A tryptophan on a helix, with an alanine and a leucine about a turn further along, gave this site its most recognizable feature. The target was a Hedgehog/Intein (Hint) domain-containing protein from Rhodobacterales, possibly a single domain of it, and the binder was a three-helix miniprotein of 78 residues. All structures and binding effects described here were computed, and none was measured.

Target sequence: MSYAKLQSPLGGSDLGTPSGLRPLSGVEATAEVLTRKGYKAADQLSSRDDVITRDKGILSIRDITRRTERSRMVRFAAEALGTDRPEQDLVLPARQLVLVRDWRAEALFGRHEAYVQAAALIDDQYITDDGMHQIDCVQIWLEAPSVLYVRGMEVLSAHGFDAALQPQT

Starting binder: QKLSEEELYELLKEKYEKIFDIIVERFRKIFPGEHSKPMKRMLKNIRYNMEEKIKEIVELYFSGEIDDEEFFIFYFFI

This is the structural model for those sequences.
Amino acid sequence: MSYAKLQSPLGGSDLGTPSGLRPLSGVEATAEVLTRKGYKAADQLSSRDDVITRDKGILSIRDITRRTERSRMVRFAAEALGTDRPEQDLVLPARQLVLVRDWRAEALFGRHEAYVQAAALIDDQYITDDGMHQIDCVQIWLEAPSVLYVRGMEVLSAHGFDAALQPQT
Amino acid sequence: QKLSEEELYELLKEKYEKIFDIIVERFRKIFPGEHSKPMKRMLKNIRYNMEEKIKEIVELYFSGEIDDEEFFIFYFFI
């Protein structure tokens, strides 16, 4: 994925720390990710697993990075972004990019689809600020950033902002 | 050509306010009548967080925690 496709409008930014200005991928260790063999908890994934992606089919995991961190979390009620998105309540880090494919993409970006940080979607009813959590965060690295299914929620896998910032000119 | 911290903050604020106006205009076109409470809250949260984001970017730039290249990425990130 090119840097241009990762450009997120202002509303997607994290609300608190210097590192929070950049989108960051990561899911909580117990969150279930769709693989070739069905859903598996993120902490059970390894480079031997293949994940199912929305945009690139089945991809092998290249690397898994893990860290324990305090993270602002956003709670998505079941079906908050549409049928089965998510299939059940899901908590994501505030800076995790989520694929939106409804009125939100059109309103915020003038597009049919867009990547939006979870925090920008907070509506205080179906998508809520869940506060700071101490989490075991798992990042899933593929050959290129791609759209994973996490309990049905469409989220972007690890991408270059986590490793190094490269401007697009 | 050098801008003070306050001048840079005001420049970014003006840019983001224009972007927010565009978002509101699109929102009104999509939903010309009644606006749901979650929709209004989402827009309010986005607006509230713009000023905090701008303030943080400017503070990081003048403290030297981000360089010119990083600053321009955040400036054009929208």
């Amino acid at each position: 994925m090119s840097y241009a496709k990762l450009q997120s409008p202002l509303g997607g930014s994290d609300l608190g720390t210097p590192s929070g200005l950049r989108p960051l991928s990561g899911v909580e260790a117990t969150a279930e990710v769709l693989t070739r063999k069905g859903y598996k908890a993120a902490d059970q994934l390894s480079s031997r697993d293949d994940v199912i992606t929305r945009d690139k089919g089945i991809l092998s995991i290249r690397d898994i990075t893990r860290r324990t961190e305090r993270s602002r979390m956003v709670r998505f009620a079941a079906e908050a972004l549409g049928t089965d998105r998510p299939e059940q309540d899901l908590v994501l880090p505030a800076r995790q990019l989520v694929l939106v494919r409804d009125w939100r993409a059109e309103a915020l970006f003038g597009r049919h689809e867009a990547y939006v940080q979870a925090a920008a979607l907070i509506d205080d009813q179906y998508i809520t600020d869940d506060g700071m959590h101490q989490i075991d965060c798992v990042q899933i690295w593929l050959e290129a950033p791609s759209v994973l299914y996490v309990r049905g929620m469409e989220v972007l896998s690890a991408h270059g902002f986590d490793a190094a910032l490269q401007p697009q000119t | 050509q050098k801008l003070s911290e306050e001048e840079l903050y005001e420049l970014l604020k003006e840019k983001y306010e224009k972007i927010f106006d565009i978002i509101v205009e699109r929102f009104r076109k999509i939903f010309p009548g009644e606006h749901s409470k979650p929709m209004k809250r989402m827009l309010k949260n986005i607006r509230y967080n713009m000023e905090e984001k701008i303030k943080e970017i400017v503070e990081l730039y003048f403290s030297g925690e981000i360089d010119d290249e990083e600053f321009f990425i955040f400036y054009f990130f929208i």

In the starting model, the binder's first helix lay against the target's Trp103, Ala107 and Leu108. Its second helix ran from the target's Asp123 and Asp124 to Leu21, and its third reached the target's Arg22. Each mutant was compared with the parent sequence, meaning the best design up to that point.

With M39V+N49S+E65W+I78F, predicted binding came out weaker than for the parent sequence. The binder's Met39 had rested on the target's Trp103, while its Asn49 and Glu65 only grazed the target and Ile78 made no lasting contact. Shorter, branched valine may have served the tryptophan less well, but the mutant could not be placed reliably, so the cause stayed open.

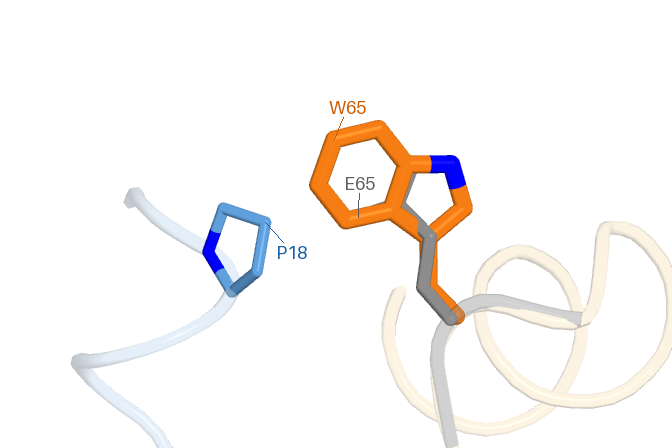
E65W near the target's Pro18, with the mutant laid onto the earlier pose; close-ups show old side chains in gray, new ones in orange and target residues in blue. Only one of the repeated predictions is pictured each time, with dashes for its possible hydrogen bonds; the discussion ignores those that don't recur across predictions.

Computationally, the binder carrying Y48R+K53N+F76Q bound comparably to the parent sequence, which was retained. The pose shifted, and the binder's Asn53 merely brushed the target's Leu21, where the lysine had packed. Its Gln76 picked up faint contacts with the target's Lys5 and Leu6, and position 48 stayed unengaged.

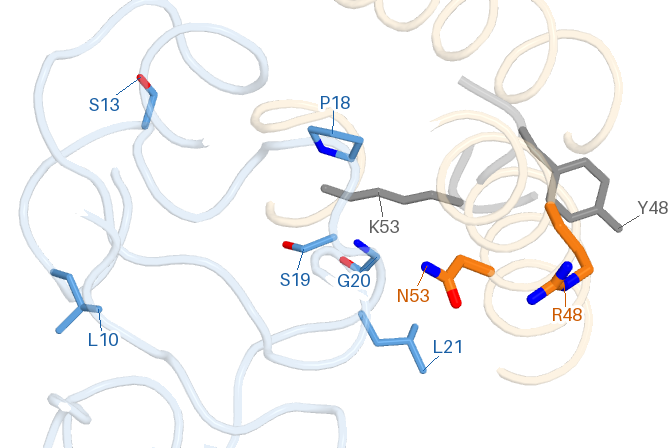
K53N and Y48R, with target residues including Ser19, Gly20 and Leu21.

Per the model, I30S+P38N+I57L+E69W probably lowered affinity sharply. Three of the replaced binder residues had been in contact: Ile30 with the target's Glu106 and Ala107, Pro38 with Asp123, Gln125 and Tyr126, and Ile57 with Leu21. Serine offers far less nonpolar surface than isoleucine, but with no dependable pose, no one mutation could be blamed.

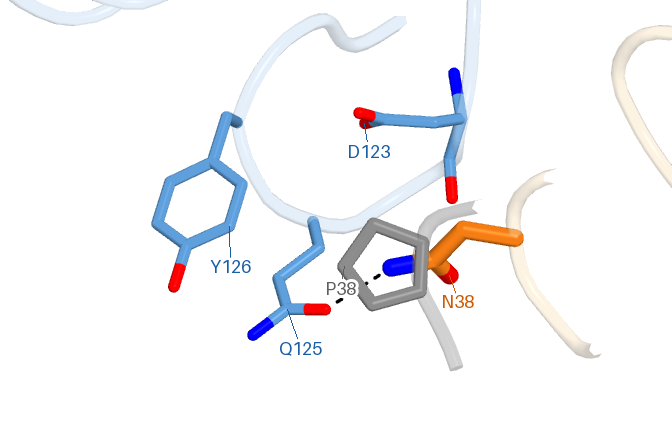
P38N beside the target's Asp123, Gln125 and Tyr126.

With I30Y alone, predicted binding came out far weaker than for the parent sequence. The binder's Ile30 had fitted against the target's Glu106 and Ala107, and the mutant yielded no trustworthy complex. This suggested that a long aromatic side chain with a polar tip suited that helix surface poorly.

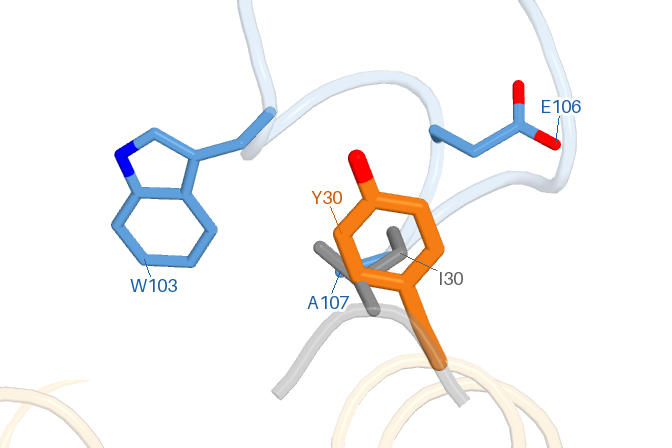
I30Y beside the target's Trp103, Glu106 and Ala107.

Computationally, the binder carrying I30L+N45R+E69M+I73V bound less well than the parent sequence. The binder's Asn45 had hydrogen-bonded to the target's Asp124 and to the backbone of Ile122, a geometry that much longer arginine might struggle to copy. Its Ile30 and Ile73 had also made packing contacts. The mutant's placement was too uncertain to show which change mattered.

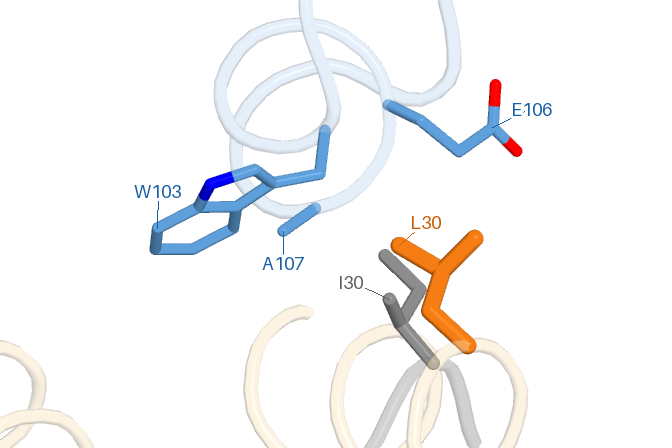
I30L beside the target's Trp103, Glu106 and Ala107.

Per the model, K53N+E70Q+I73Y probably boosted affinity, and this mutant became the parent sequence. In a shifted pose, the binder's Asn53 hydrogen-bonded to the target's Gln117, where lysine had leaned on Leu21. Position 70 traded a salt bridge with the target's Arg22 for packing on Phe161. The binder's Tyr73 met the target's Phe161 and Leu165 and hydrogen-bonded to His159, using both ring and hydroxyl, whereas isoleucine had touched Tyr3. These gains apparently outweighed contacts lost at the binder's Pro38 and Met39, though the credit could not be divided.

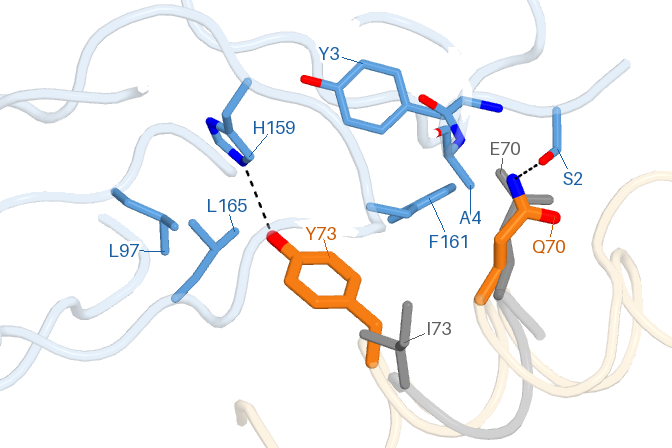
I73Y and E70Q, with the old binder laid onto the new pose and target residues including Tyr3, His159, Phe161 and Leu165.

With R26E+F31Y+R41Y+I78L, predicted binding came out much weaker than for the parent sequence, and no convincing pose emerged. The binder's Arg26 had hydrogen-bonded to the backbone of the target's Ala107 and Leu108. Carbonyls near the end of a helix welcome a positive hydrogen-bond donor, which made glutamate a plausible culprit. However, the binder's Phe31 on the target's Trp103 and its Ile78 on Phe109 had changed too.

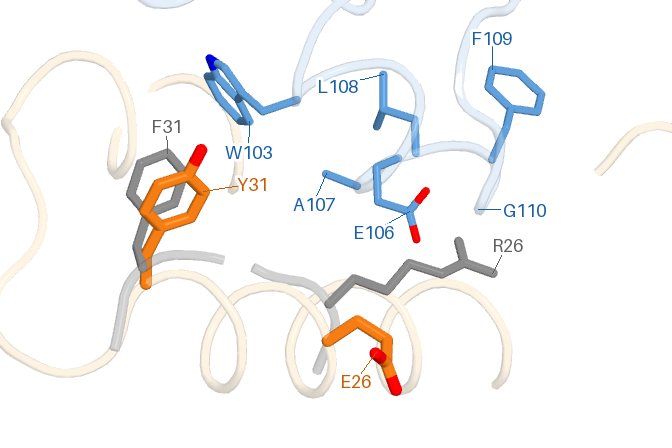
R26E and F31Y, with the mutant laid onto the earlier pose, near the target's Trp103, Ala107 and Leu108.

Computationally, the binder carrying I46V+N53V+E56L+F77K fell far short of the parent sequence. Every replaced residue had a target partner: Ile46 packed on Leu108, Asn53 hydrogen-bonded to Gln117, Glu56 paired with Arg95, and Phe77 lay on Leu165 and Gln166. Valine and leucine side chains cannot make those polar links, and lysine is a poor substitute for a ring. The model gave no reliable arrangement in which to weigh these changes.

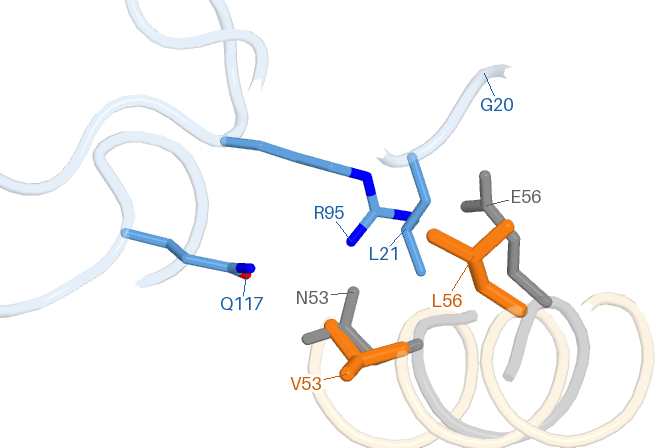
E56L and N53V, with the mutant laid onto the earlier pose, near the target's Arg95 and Gln117.

Per the model, I23F probably lowered affinity. The new binder ring touched the target's Ala107 as well as Leu108, which isoleucine had already covered. But the pose moved, and despite gains elsewhere, the binder's Phe27 lost the target's Trp103, its Met42 lost Arg104 and its Asn49 lost Ala119. The extra bulk seemed to gain local contact at the expense of the wider fit.

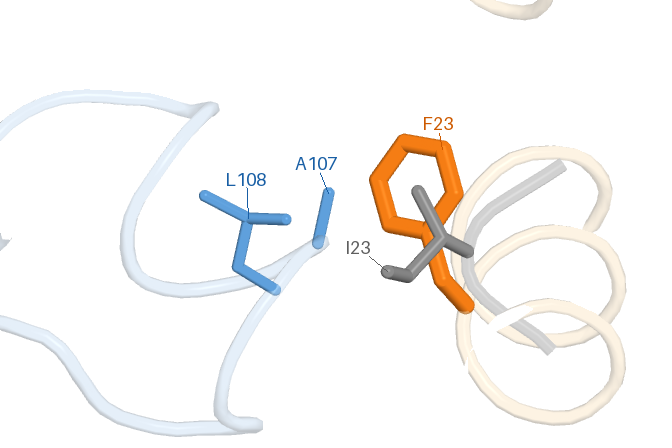
I23F against the target's Ala107 and Leu108.

With N53A+I66D+Q70M, predicted binding came out weaker than for the parent sequence. Alanine at binder position 53 could not keep the hydrogen bond to the target's Gln117. The binder's Met70 and Tyr73 both lacked the earlier packing on the target's Phe161, although its Phe72 moved in, and position 66 remained out of contact. Losses at both Gln117 and Phe161 offered a likely explanation.

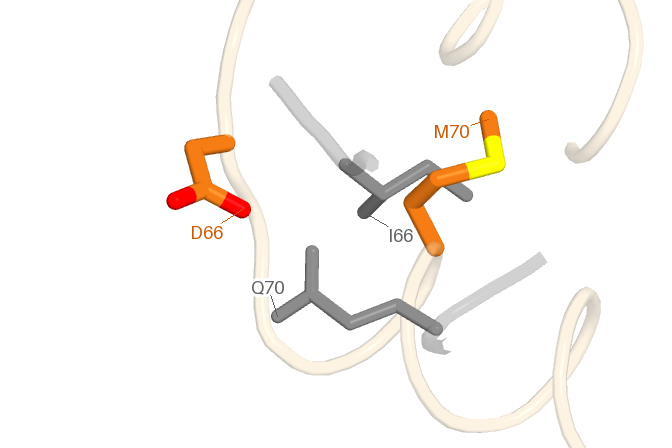
Q70M and I66D, with the old binder laid onto the new pose and no target residue near enough to draw.

Computationally, the binder carrying M42L+N49Y+E52Q bound far less favorably than the parent sequence. The binder's Leu42 kept methionine's contacts with the target's Trp103 and Arg104 and added Leu108 and Leu121, while Gln52 stayed unengaged. Its Tyr49 packed on the target's Leu10, Ala119 and Ala120 but lacked asparagine's hydrogen bond to Gln117. The binder's Gln70 and Tyr73 also slipped off the target's Phe161. Added packing apparently did not make up for these losses.

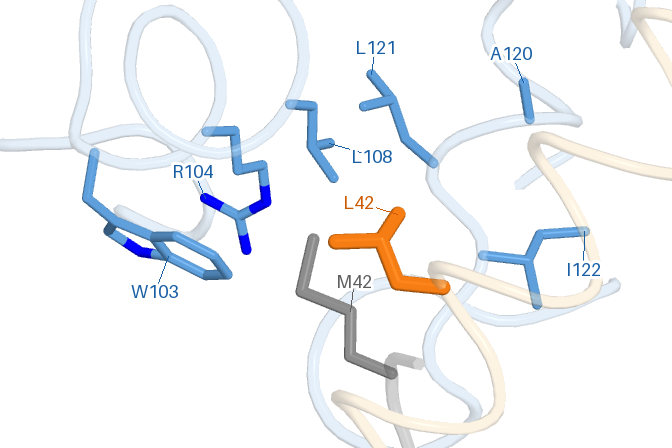
M42L among target residues including Trp103, Arg104, Leu108 and Leu121.

Per the model, Y48R, now on its own, probably raised affinity, and it joined the parent sequence. The binder's tyrosine had just grazed the target's Arg72, and the arginine made no steady contact, so direct contacts did not explain the gain. The effect may have been indirect: the pose shifted, the binder's Glu52 formed a salt bridge with the target's Arg72, and its Met42 exchanged Arg104 for Asp123.

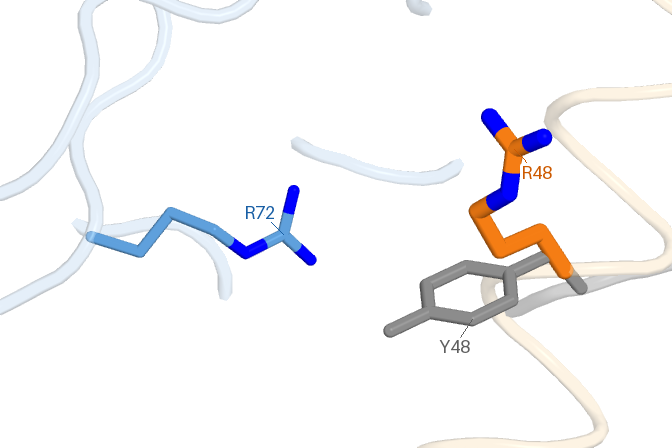
Y48R near the target's Arg72.

With F27Y+D67N+I78T, predicted binding came out far weaker than for the parent sequence. The binder's Tyr27 still met the target's Trp103 but no longer Ala107, while its Asn67 and Thr78 made only glancing contacts. Elsewhere, the binder's Asn49 lost its bond to the target's Gln117 and its Phe74 left Phe161. A hydroxyl in the nonpolar patch may have unsettled the pose, though this was not tested separately.

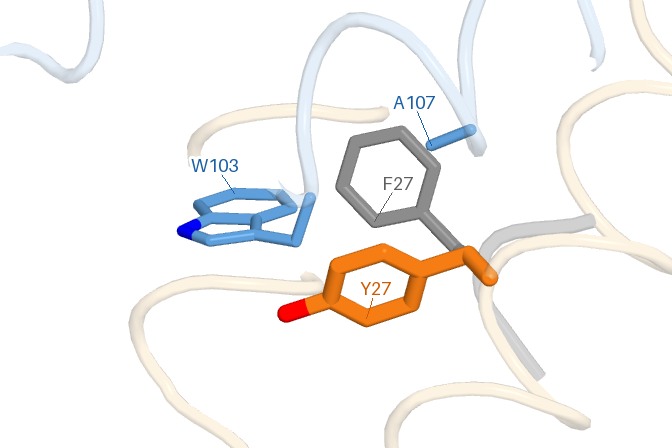
F27Y beside the target's Trp103 and Ala107.

Computationally, the binder carrying I30L+F31I+F77T compared unfavorably with the parent sequence. The binder's Leu30 and Ile31 kept their predecessors' partners. Its Thr77 hydrogen-bonded to the target's Gln117, as the backbone of Phe77 had, but gave up packing on Leu6. The binder's Asn53 also lost the target's Gln117 and its Asn49 lost Ala119, so removing the rings may have disturbed the second helix's fit.

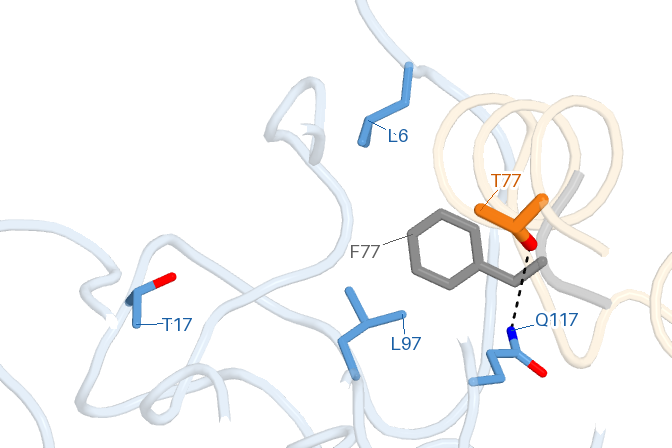
F77T with the target's Leu6, Thr17, Leu97 and Gln117.

Per the model, E56F+E65K+Y73F+F76Q probably reduced affinity. The binder's Phe56 packed on the target's Arg95 but gave up glutamate's salt bridges to Arg22 and Arg95, and its Lys65 made no lasting contact. Its Phe73 stayed on the target's Phe161 but had no hydroxyl to bond with His159. A new backbone hydrogen bond from the binder's Gln76 to the target's Gly12 apparently did not compensate.

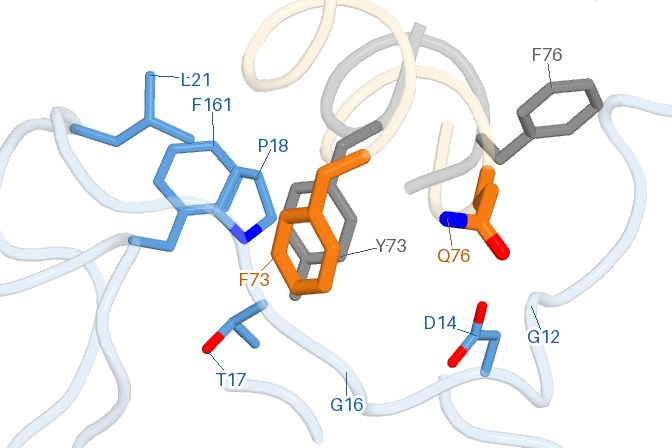
Y73F and F76Q, with target residues including Gly12, Pro18 and Phe161.

With R41S+E56F+L60T+I78L, predicted binding came out stronger than for the parent sequence, and all four mutations were kept. This time the binder's Phe56 lay among the target's Arg22, Leu24, Arg95 and Phe161, a good setting for a ring because arginines also offer flat faces. The target's Arg22 gained a hydrogen bond from the binder's previously unengaged position 60, now threonine, and a salt bridge from Glu65. The binder's Ser41 hydrogen-bonded to the target's Asp124, which arginine had only brushed. Its Leu78, where isoleucine had hardly made contact, packed on the target's Leu108 and Phe109 and bonded backbone to backbone with Gln117. E56F and I78L had each appeared in a losing mutant, so their value seemed to depend on the accompanying changes.

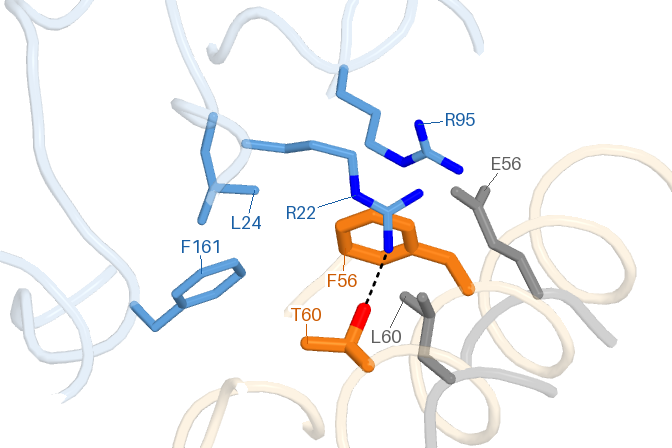
E56F and L60T with the target's Arg22, Leu24, Arg95 and Phe161.

This mutant was the best overall, with a confidently modelled interface and far stronger predicted binding than the start. It carried R41S+Y48R+K53N+E56F+L60T+E70Q+I73Y+I78L.

Final binder: QKLSEEELYELLKEKYEKIFDIIVERFRKIFPGEHSKPMKSMLKNIRRNMEENIKFIVETYFSGEIDDEQFFYFYFFL

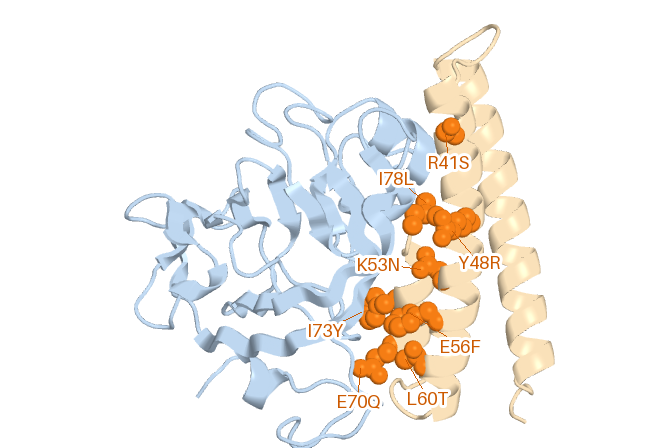
The whole final complex, with the target pale blue, the binder pale orange and side chains that differ from the start as orange spheres.

Taken together, the predictions favored nonpolar cover for the target's Trp103, Ala107 and Leu108, supplied by the binder's Ile23, Phe27, Ile30, Phe31, Met42, Ile46 and Leu78, with Arg26 bonding to the backbone alongside. They favored small polar binder side chains along the second helix: Ser41 and Asn45 for the target's Asp124, and Asn49 and Asn53 for its Gln117. Around the target's Leu24 and Phe161, they favored rings at binder positions 56, 74 and 77, with Thr60 and Glu65 satisfying the target's Arg22. In the final model, the binder's Arg48 paired with the target's Asp129, despite lying near the like-charged Arg72, which was met by the binder's Glu52.

The clearest things to avoid were aromatic replacements at binder positions 23 and 30, where phenylalanine and tyrosine respectively lowered predicted affinity on their own. More tentatively, since the evidence came from combined mutations, the predictions disfavored an acid at binder position 26, a hydroxyl on the ring at 27, and changes that broke the asparagines' hydrogen bonds to the target's Gln117.